# Nanobody design against a PhnB-like domain-containing protein

The target is a PhnB-like domain-containing protein, and the sequence used here may be just one domain of it. The binding site combines a helical stretch near the C-terminus with nearby strand and loop residues.

Target sequence: MPAITPSLWFDHNLAEAAQFYTSVFPNSQIEGFNRHTEAGPGEPGTVISGTFVLDGVRFIGINGGPQFPFTEAVSFTVNCKDQDEVDYYWDRLTQGGTESQCGWCKDRFGLSWQIVPDRLYELLSDPDPARAAAATTAMLGMHKIVVAELEEAVNAAG

Starting nanobody: QVQLVESGGGLVQAGGSLRLSCAASGITIESNVVGWYRQAPGKERELVAGIGWYGNSTYYADSVKGRFTISRDNAKNTVYLQMNSLKPEDTAVYYCAAVSMLGPRPAYWGQGTQVTVSS

Predicted complex (target, then binder):
Amino acid sequence: MPAITPSLWFDHNLAEAAQFYTSVFPNSQIEGFNRHTEAGPGEPGTVISGTFVLDGVRFIGINGGPQFPFTEAVSFTVNCKDQDEVDYYWDRLTQGGTESQCGWCKDRFGLSWQIVPDRLYELLSDPDPARAAAATTAMLGMHKIVVAELEEAVNAAG
Amino acid sequence: QVQLVESGGGLVQAGGSLRLSCAASGITIESNVVGWYRQAPGKERELVAGIGWYGNSTYYADSVKGRFTISRDNAKNTVYLQMNSLKPEDTAVYYCAAVSMLGPRPAYWGQGTQVTVSS
């Protein structure tokens, strides 16, 4: 059914990453790992690759080593229904990672995420340009997005 | 080619004032969110003030509220930071940056201007 599967390159920490991500997202599980054998190259028993599911989306993981680090050029957006979901995913994904502006963060494996409430899209697309600009300017001061603060800024603009 | 050029930095005694300028070319400040960031030695860059692309919406970090004022002159394509009541802890390199709406950090940066506040 899916024609495209994201494939992620890990610095020999695929098993740890898959365990972490499946502990964070609902409808998630590790499907399995492929491991080096006695007959092949590499240390027998160590993880080569694997697949895992996050919120119903299948991912391939590759234990490829340090040469291809993640960058912000690719990110995954977590669409949150409310502030409680924003707070949960922000807290879990930033542990050991880095907070960035406007709802962006990196997790401890260097993968980039955008933790975004549905309400943000509505506020940024307001047909009144003063209101849209107020939402955008308020976001400049945020790492984690706080819906109540966006609403206050927009309401003050008219 | 986008360029942001800061000027107006220098040495000033505590309690004094400076006005920083950020002249932009290759982009229109009226159509972008523009921020002033600062970086003290050994510290990460921090957002100090920001100005929105419509209606002069502004943001200020708590550490500078009431002392700093961001403004713009659309005809000169320039953003200003008026810094009053300066303190030694305001000593930093100040950077002008143009901010994308949904990016993890500003897309365009100036080279920075040094502000040194002596006691």
């Amino acid at each position: 059914m899916p024609a495209i599967t994201p494939s992620l390159w890990f610095d020999h920490n695929l098993a740890e990453a898959a365990q972490f991500y499946t502990s964070v997202f609902p409808n998630s599980q590790i499907e399995g790992f492929n491991r080096h054998t006695e007959a092949g190259p590499g240390e027998p028993g160590t993880v080569i690759s694997g697949t895992f599911v996050l919120d119903g989306v299948r991912f391939i993981g590759i234990n490829g080593g340090p040469q291809f680090p993640f960058t912000e050029a690719v990110s995954f957006t977590v669409n949150c229904k409310d502030q409680d979901e924003v707070d949960y995913y922000w807290d879990r994904l930033t542990q050991g990672g880095t907070e960035s502006q406007c709802g962006w963060c990196k997790d401890r494996f260097g993968l980039s995420w955008q933790i975004v409430p549905d309400r943000l899209y509505e506020l940024l697309s307001d047909p009144d340009p003063a209101r849209a600009a107020a939402a955008t300017t308020a976001m400049l001061g945020m790492h984690k997005i706080v819906v109540a603060e966006l609403e206050e800024a927009v309401n003050a603009a008219g | 080619q986008v360029q942001l050029v800061e000027s107006g930095g220098g040495l000033v005694q505590a309690g004094g004032s400076l006005r920083l300028s950020c002249a932009a070319s290759g982009i229109t400040i009226e159509s972008n969110v523009v921020g002033w960031y600062r970086q003290a030695p050994g510290k990460e860059r921090e957002l100090v003030a920001g100005i929105g692309w419509y209606g002069n919406s502004t943001y200020y970090a708590d550490s500078v509220k009431g002392r700093f004022t961001i403004s713009r002159d659309n005809a000169k394509n320039t953003v200003y930071l008026q810094m009053n009541s300066l303190k030694p802890e305001d000593t930093a390199v100040y950077y002008c940056a143009a901010v994308s709406m949904l990016g993890p950090r500003p897309a365009y940066w100036g080279q920075g201007t040094q502000v040194t506040v002596s006691s």

The helical part of the site runs from target P129 to G141, and the rest comprises E72, S100, Q101, C102 and W104. Numbering is sequential along each chain and follows no antibody scheme. All structures are computed, and each edit's effect is inferred from the modelled interface rather than measured. The starting nanobody is the first running best.

## 1. Y59→Q and P104→V

With Y59→Q in CDR2 and P104→V in CDR3, the predicted effect is negative. Binder Y59 lies against target G141, while binder P104 touches target E72 and W104 and makes a backbone hydrogen bond with target Q101. The mutant cannot be placed reliably. Losing either the flat aromatic ring or proline's rigidity could be responsible.

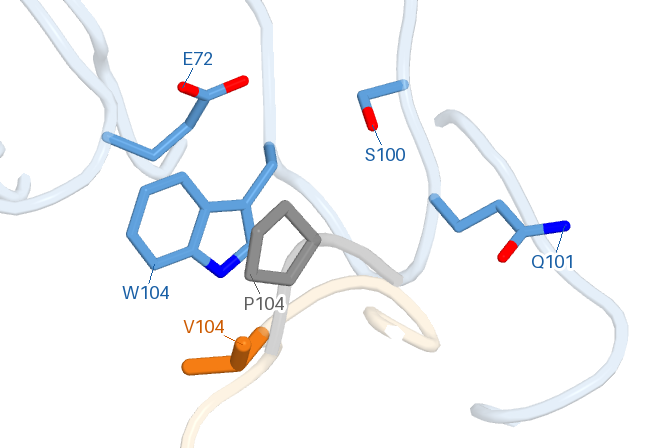
P104→V near target E72, Q101 and W104, with the old side chain gray, the new one orange and target residues blue. The close-ups each come from a single predicted structure, whose polar contacts are dashed; the text goes by what most predictions agree on, which may be fewer bonds.

## 2. L102→F

The CDR3 edit L102→F is predicted to bind more tightly and becomes the running best. Like leucine, phenylalanine touches target L124 and hydrogen-bonds through its backbone to target W104, though it gives up target M139. Elsewhere, binder S57 trades packing against target T137 for a hydrogen bond to it. The benefit may come from this adjustment, since the ring adds no new partner.

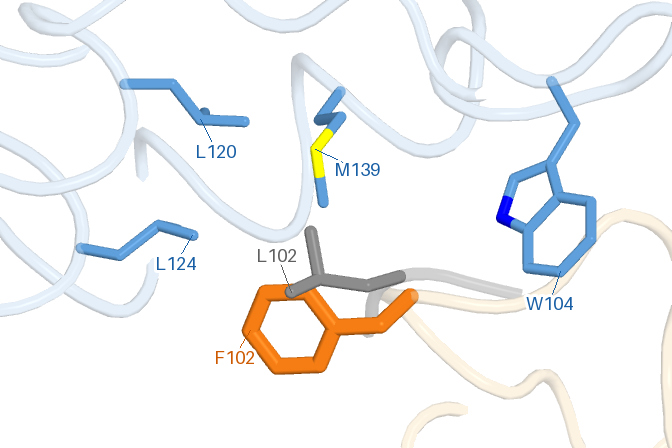
L102→F with target W104, L120, L124 and M139.

## 3. Y54→V and P106→E

Combining Y54→V in CDR2 with P106→E in CDR3 has a strongly negative predicted effect. Binder Y54 covers target P129 and A130, whereas binder P106 only grazes target Q101. No dependable binding mode emerges. Valine may be too short to replace the ring, and glutamate may loosen CDR3.

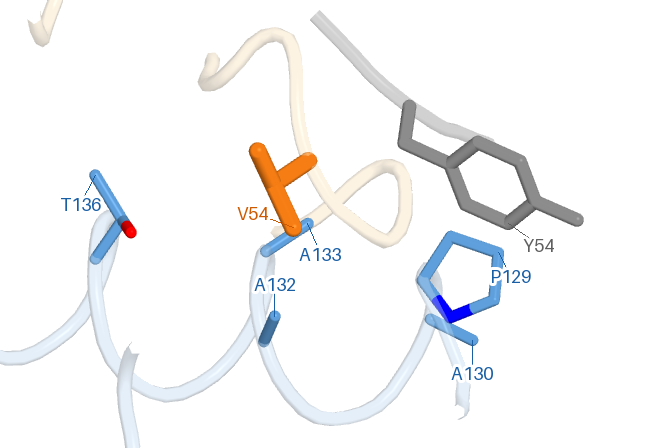
Y54→V, laid onto the earlier pose, beside target P129, A130 and A133.

## 4. V99→D and P106→L

The mutant carrying V99→D and P106→L, both in CDR3, is predicted to bind far more weakly. Binder V99 rests on target L140, an unfavorable neighbor for a charged carboxylate. The other edit removes the proline at the fringe of target Q101. The complex is too uncertain to show which matters more.

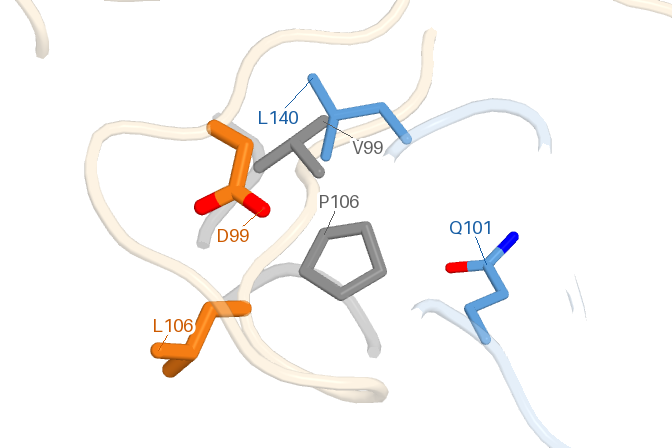
V99→D and P106→L near target Q101 and L140.

## 5. P106→K

For P106→K alone, the predicted effect is strongly negative, and the nanobody has no well-defined placement. The proline's slight contact with target Q101 hardly explains this. More likely its ring holds CDR3 in shape, which would also fit the glutamate and leucine mutants.

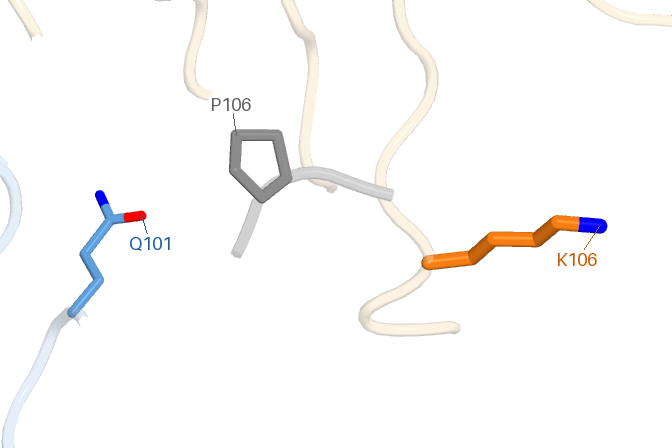
P106→K, laid onto the earlier pose, beside target Q101.

## 6. V99→T and M101→V

Together, the CDR3 edits V99→T and M101→V have a positive predicted effect, and both join the running best. Binder V99 and M101 touch target L140 and T136 respectively, but neither replacement keeps a steady contact. Instead, binder F102 leaves target L124 and gains C102 and L140. Binder Y37 gains packing on target Q101, while binder W53 loses target T136. The two β-branched residues may let the loop settle differently, though their contributions cannot be separated.

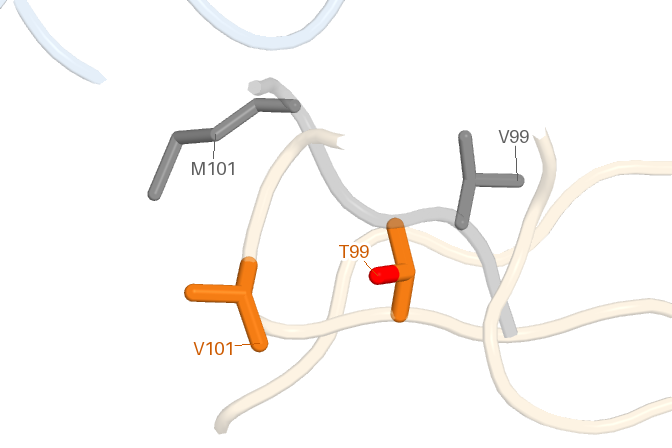
M101→V and V99→T, with the old binder laid onto the new pose and no target residue close enough to draw.

## 7. W53→M and G103→Y

With W53→M in CDR2 and G103→Y in CDR3, the nanobody is predicted to bind much more weakly. Binder W53 leans on target A133, and binder G103 skims target Q101, C102 and W104. The mutant's position is unresolved. Methionine lacks the broad indole face, and tyrosine adds bulk where there was no side chain.

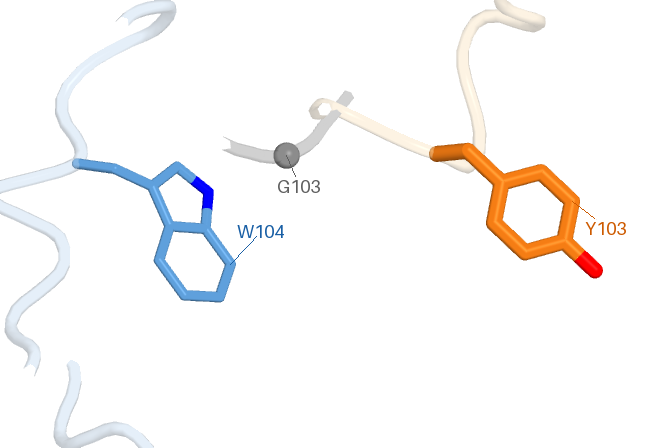
G103→Y, laid onto the earlier pose, next to target W104.

## 8. F102→G and P104→M

The predicted effect of F102→G with P104→M is strongly negative. Binder F102 sits among target C102, T136, M139 and L140, and binder P104 lies against target E72 and W104. No convincing complex forms in the model. Glycine would leave the largely hydrophobic patch uncovered, and both edits would make CDR3 more flexible.

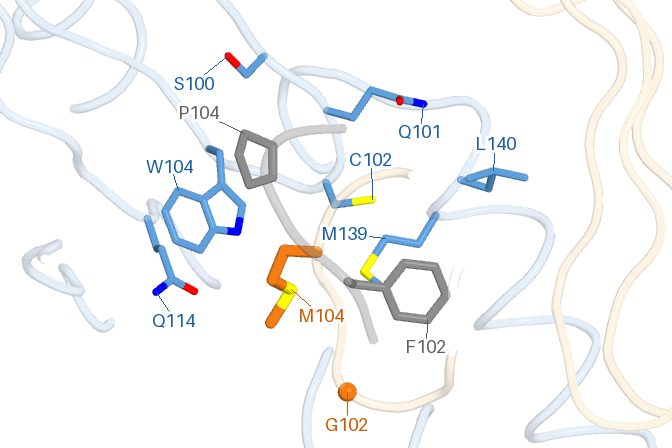
P104→M and F102→G, laid onto the earlier pose, among target Q101, C102, W104, M139 and L140.

## 9. G103→L

On its own, G103→L is predicted to bind far more weakly. Leucine brushes target Q101, C102 and W104 just as glycine does, but its neighbors shift. Binder V101 picks up target C102, T136 and M139, while binder F102 loses C102 and T136, and binder Y37 stops packing on target Q101. A side chain here apparently distorts the loop, perhaps because the turn needs glycine's backbone freedom.

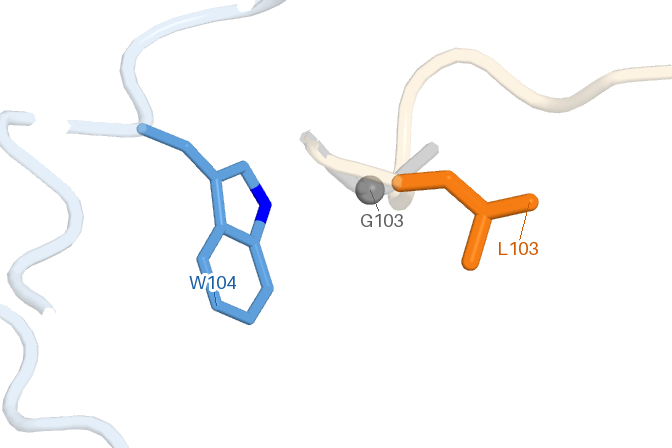
G103→L beside target W104.

## 10. Y54→L and R105→N

Pairing Y54→L in CDR2 with R105→N in CDR3 gives a strongly negative predicted effect. Binder Y54 rests on target P129, and binder R105 forms a salt bridge with target E72. The mutant has no trustworthy pose. Neutral asparagine cannot keep the charge pair and leucine lacks the aromatic face, so either could contribute.

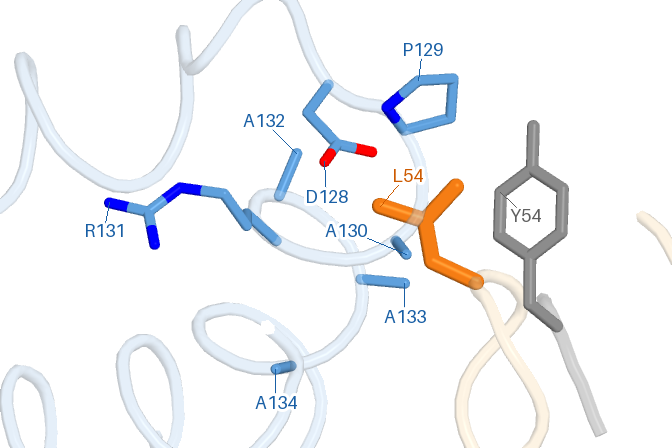
Y54→L, laid onto the earlier pose, near target P129, A130 and A133.

## 11. V33→I and F102→L

The mutant with V33→I in CDR1 and F102→L in CDR3 is predicted to bind far more tightly and becomes the running best. Binder V33 reaches only target L140, whereas isoleucine, one carbon larger, also reaches T136. Binder L102 keeps all of phenylalanine's partners: target C102, T136, M139 and L140. Fuller packing against the helix is a plausible cause, but neither edit is isolated. Phenylalanine's advantage in mutant 2 may depend on the surrounding residues.

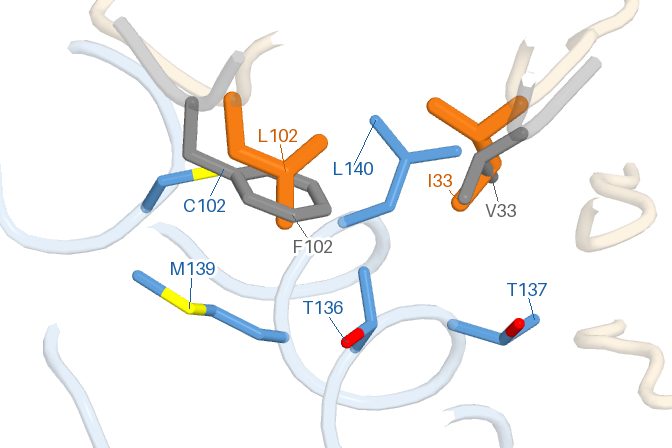
F102→L and V33→I against target C102, T136, M139 and L140.

## 12. S57→L

In CDR2, S57→L has a negative predicted effect. Binder S57 touches target A133 and hydrogen-bonds to both its backbone and target T137. Leucine packs against target A133, A134 and T137 but makes neither bond. The added nonpolar contact apparently does not repay that loss.

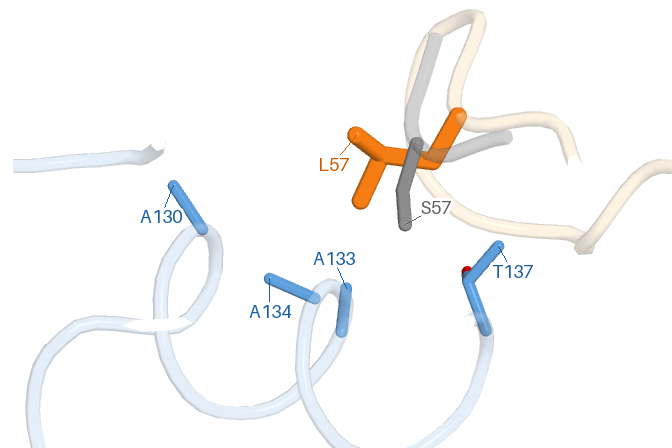
S57→L beside target A130, A133, A134 and T137.

## 13. S57→Y

The S57→Y mutant is predicted to bind more weakly. Tyrosine extends across target A134, T137 and A153, giving up target A133 and both of serine's hydrogen bonds. Its hydroxyl probably sits too far from the backbone to substitute. As with leucine, bulk seems less useful here than a short polar group.

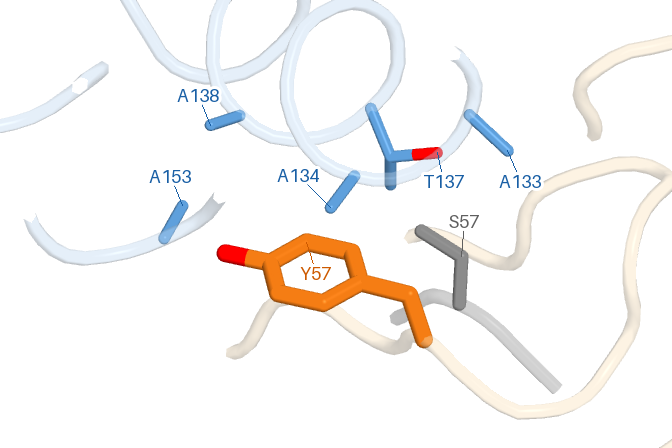
S57→Y with target A133, A134, T137 and A153.

## 14. Y54→K and P104→G

For Y54→K with P104→G, the predicted effect is strongly negative, and the docking is uncertain. Lysine brings charge to where binder Y54 covers the nonpolar target P129 and A130. Glycine removes the ring that binder P104 sets against target E72 and W104, and may unsettle the backbone bond to target Q101.

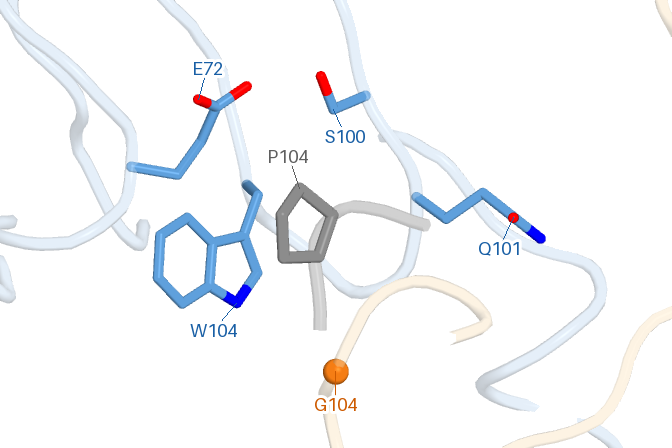
P104→G, laid onto the earlier pose, near target E72, Q101 and W104.

## 15. G103→L

Made on the current running best, G103→L is predicted to bind much more weakly. Binder G103 still only skirts target Q101, C102 and W104, and this time the mutant cannot be positioned with confidence. The penalty appears with either phenylalanine or leucine at binder position 102, which supports a need for glycine in the loop itself.

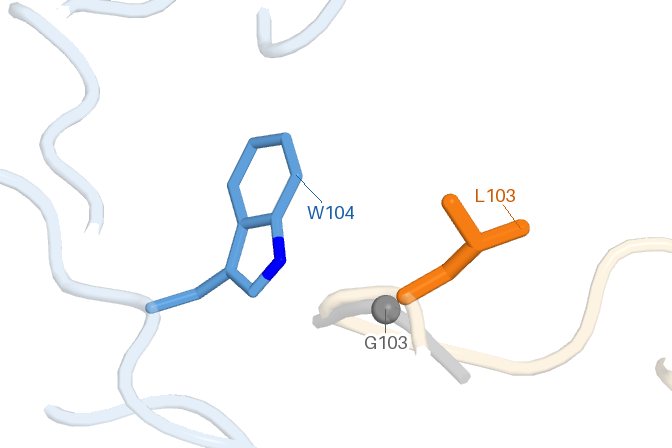
G103→L next to target W104.

## 16. P104→R and A107→S

The CDR3 edits P104→R and A107→S have a strongly negative predicted effect, leaving no reliable pose. Arginine could in principle pair with target E72, but it sacrifices the compact proline that fits against target E72 and W104. Binder A107 has no lasting target contact, so the proline edit is the likelier cause, though it is not tested alone.

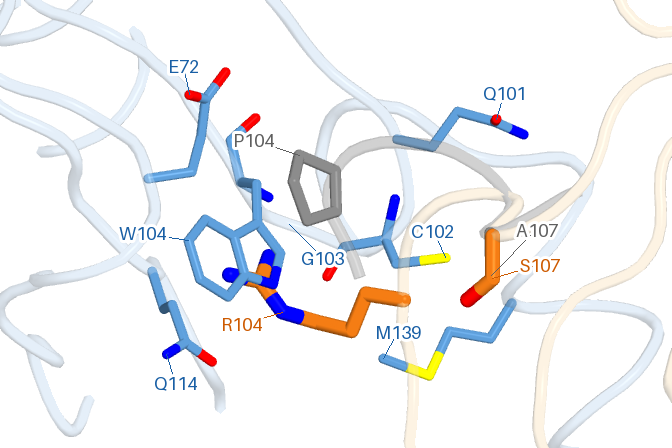
P104→R and A107→S, laid onto the earlier pose, near target E72, Q101, C102 and W104.

## The overall best design

Mutant 11 is the overall best. It has a confidently modelled interface and is predicted to bind far more tightly than the start. It carries V33→I, V99→T and M101→V, with position 102 back at its original leucine.

Final nanobody: QVQLVESGGGLVQAGGSLRLSCAASGITIESNIVGWYRQAPGKERELVAGIGWYGNSTYYADSVKGRFTISRDNAKNTVYLQMNSLKPEDTAVYYCAATSVLGPRPAYWGQGTQVTVSS

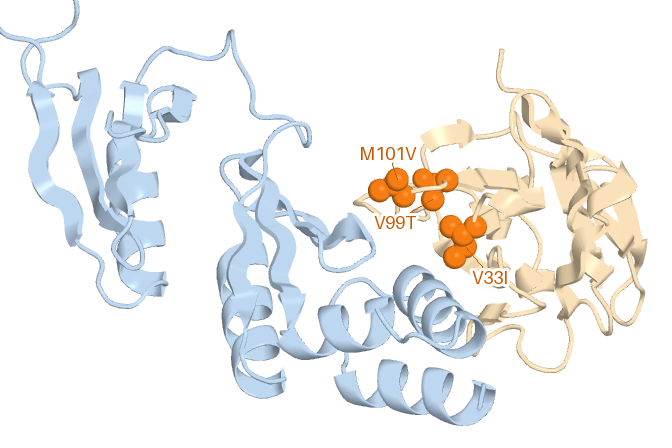
The final complex, with the target pale blue, the binder pale orange and side chains that differ from the start as orange spheres.

## What the target wants from a binder

The predictions favor hydrophobic side chains around target T136, M139 and L140, supplied by binder I33, L102 and framework L47. Phenylalanine also serves at binder position 102. Along the helix, the favored design keeps aromatic W53, Y54 and Y59, although these are only ever changed alongside other residues. Binder position 57 favors serine, whose hydrogen bonds to target A133 and T137 appear to outweigh bulkier packing.

On the strand and loop side, target Q101 hydrogen-bonds with binder Y37 and the backbone of binder P104, and target E72 pairs with binder R105. Binder T99 and V101 are favored as a pair despite making no steady contact.

The predictions argue most directly against adding a side chain at binder G103, replacing P106 or enlarging S57. Every combination that removes binder P104, Y54 or R105 also fares worse. Even CDR3 residues that scarcely meet the target are worth preserving, probably because they shape the loop that does.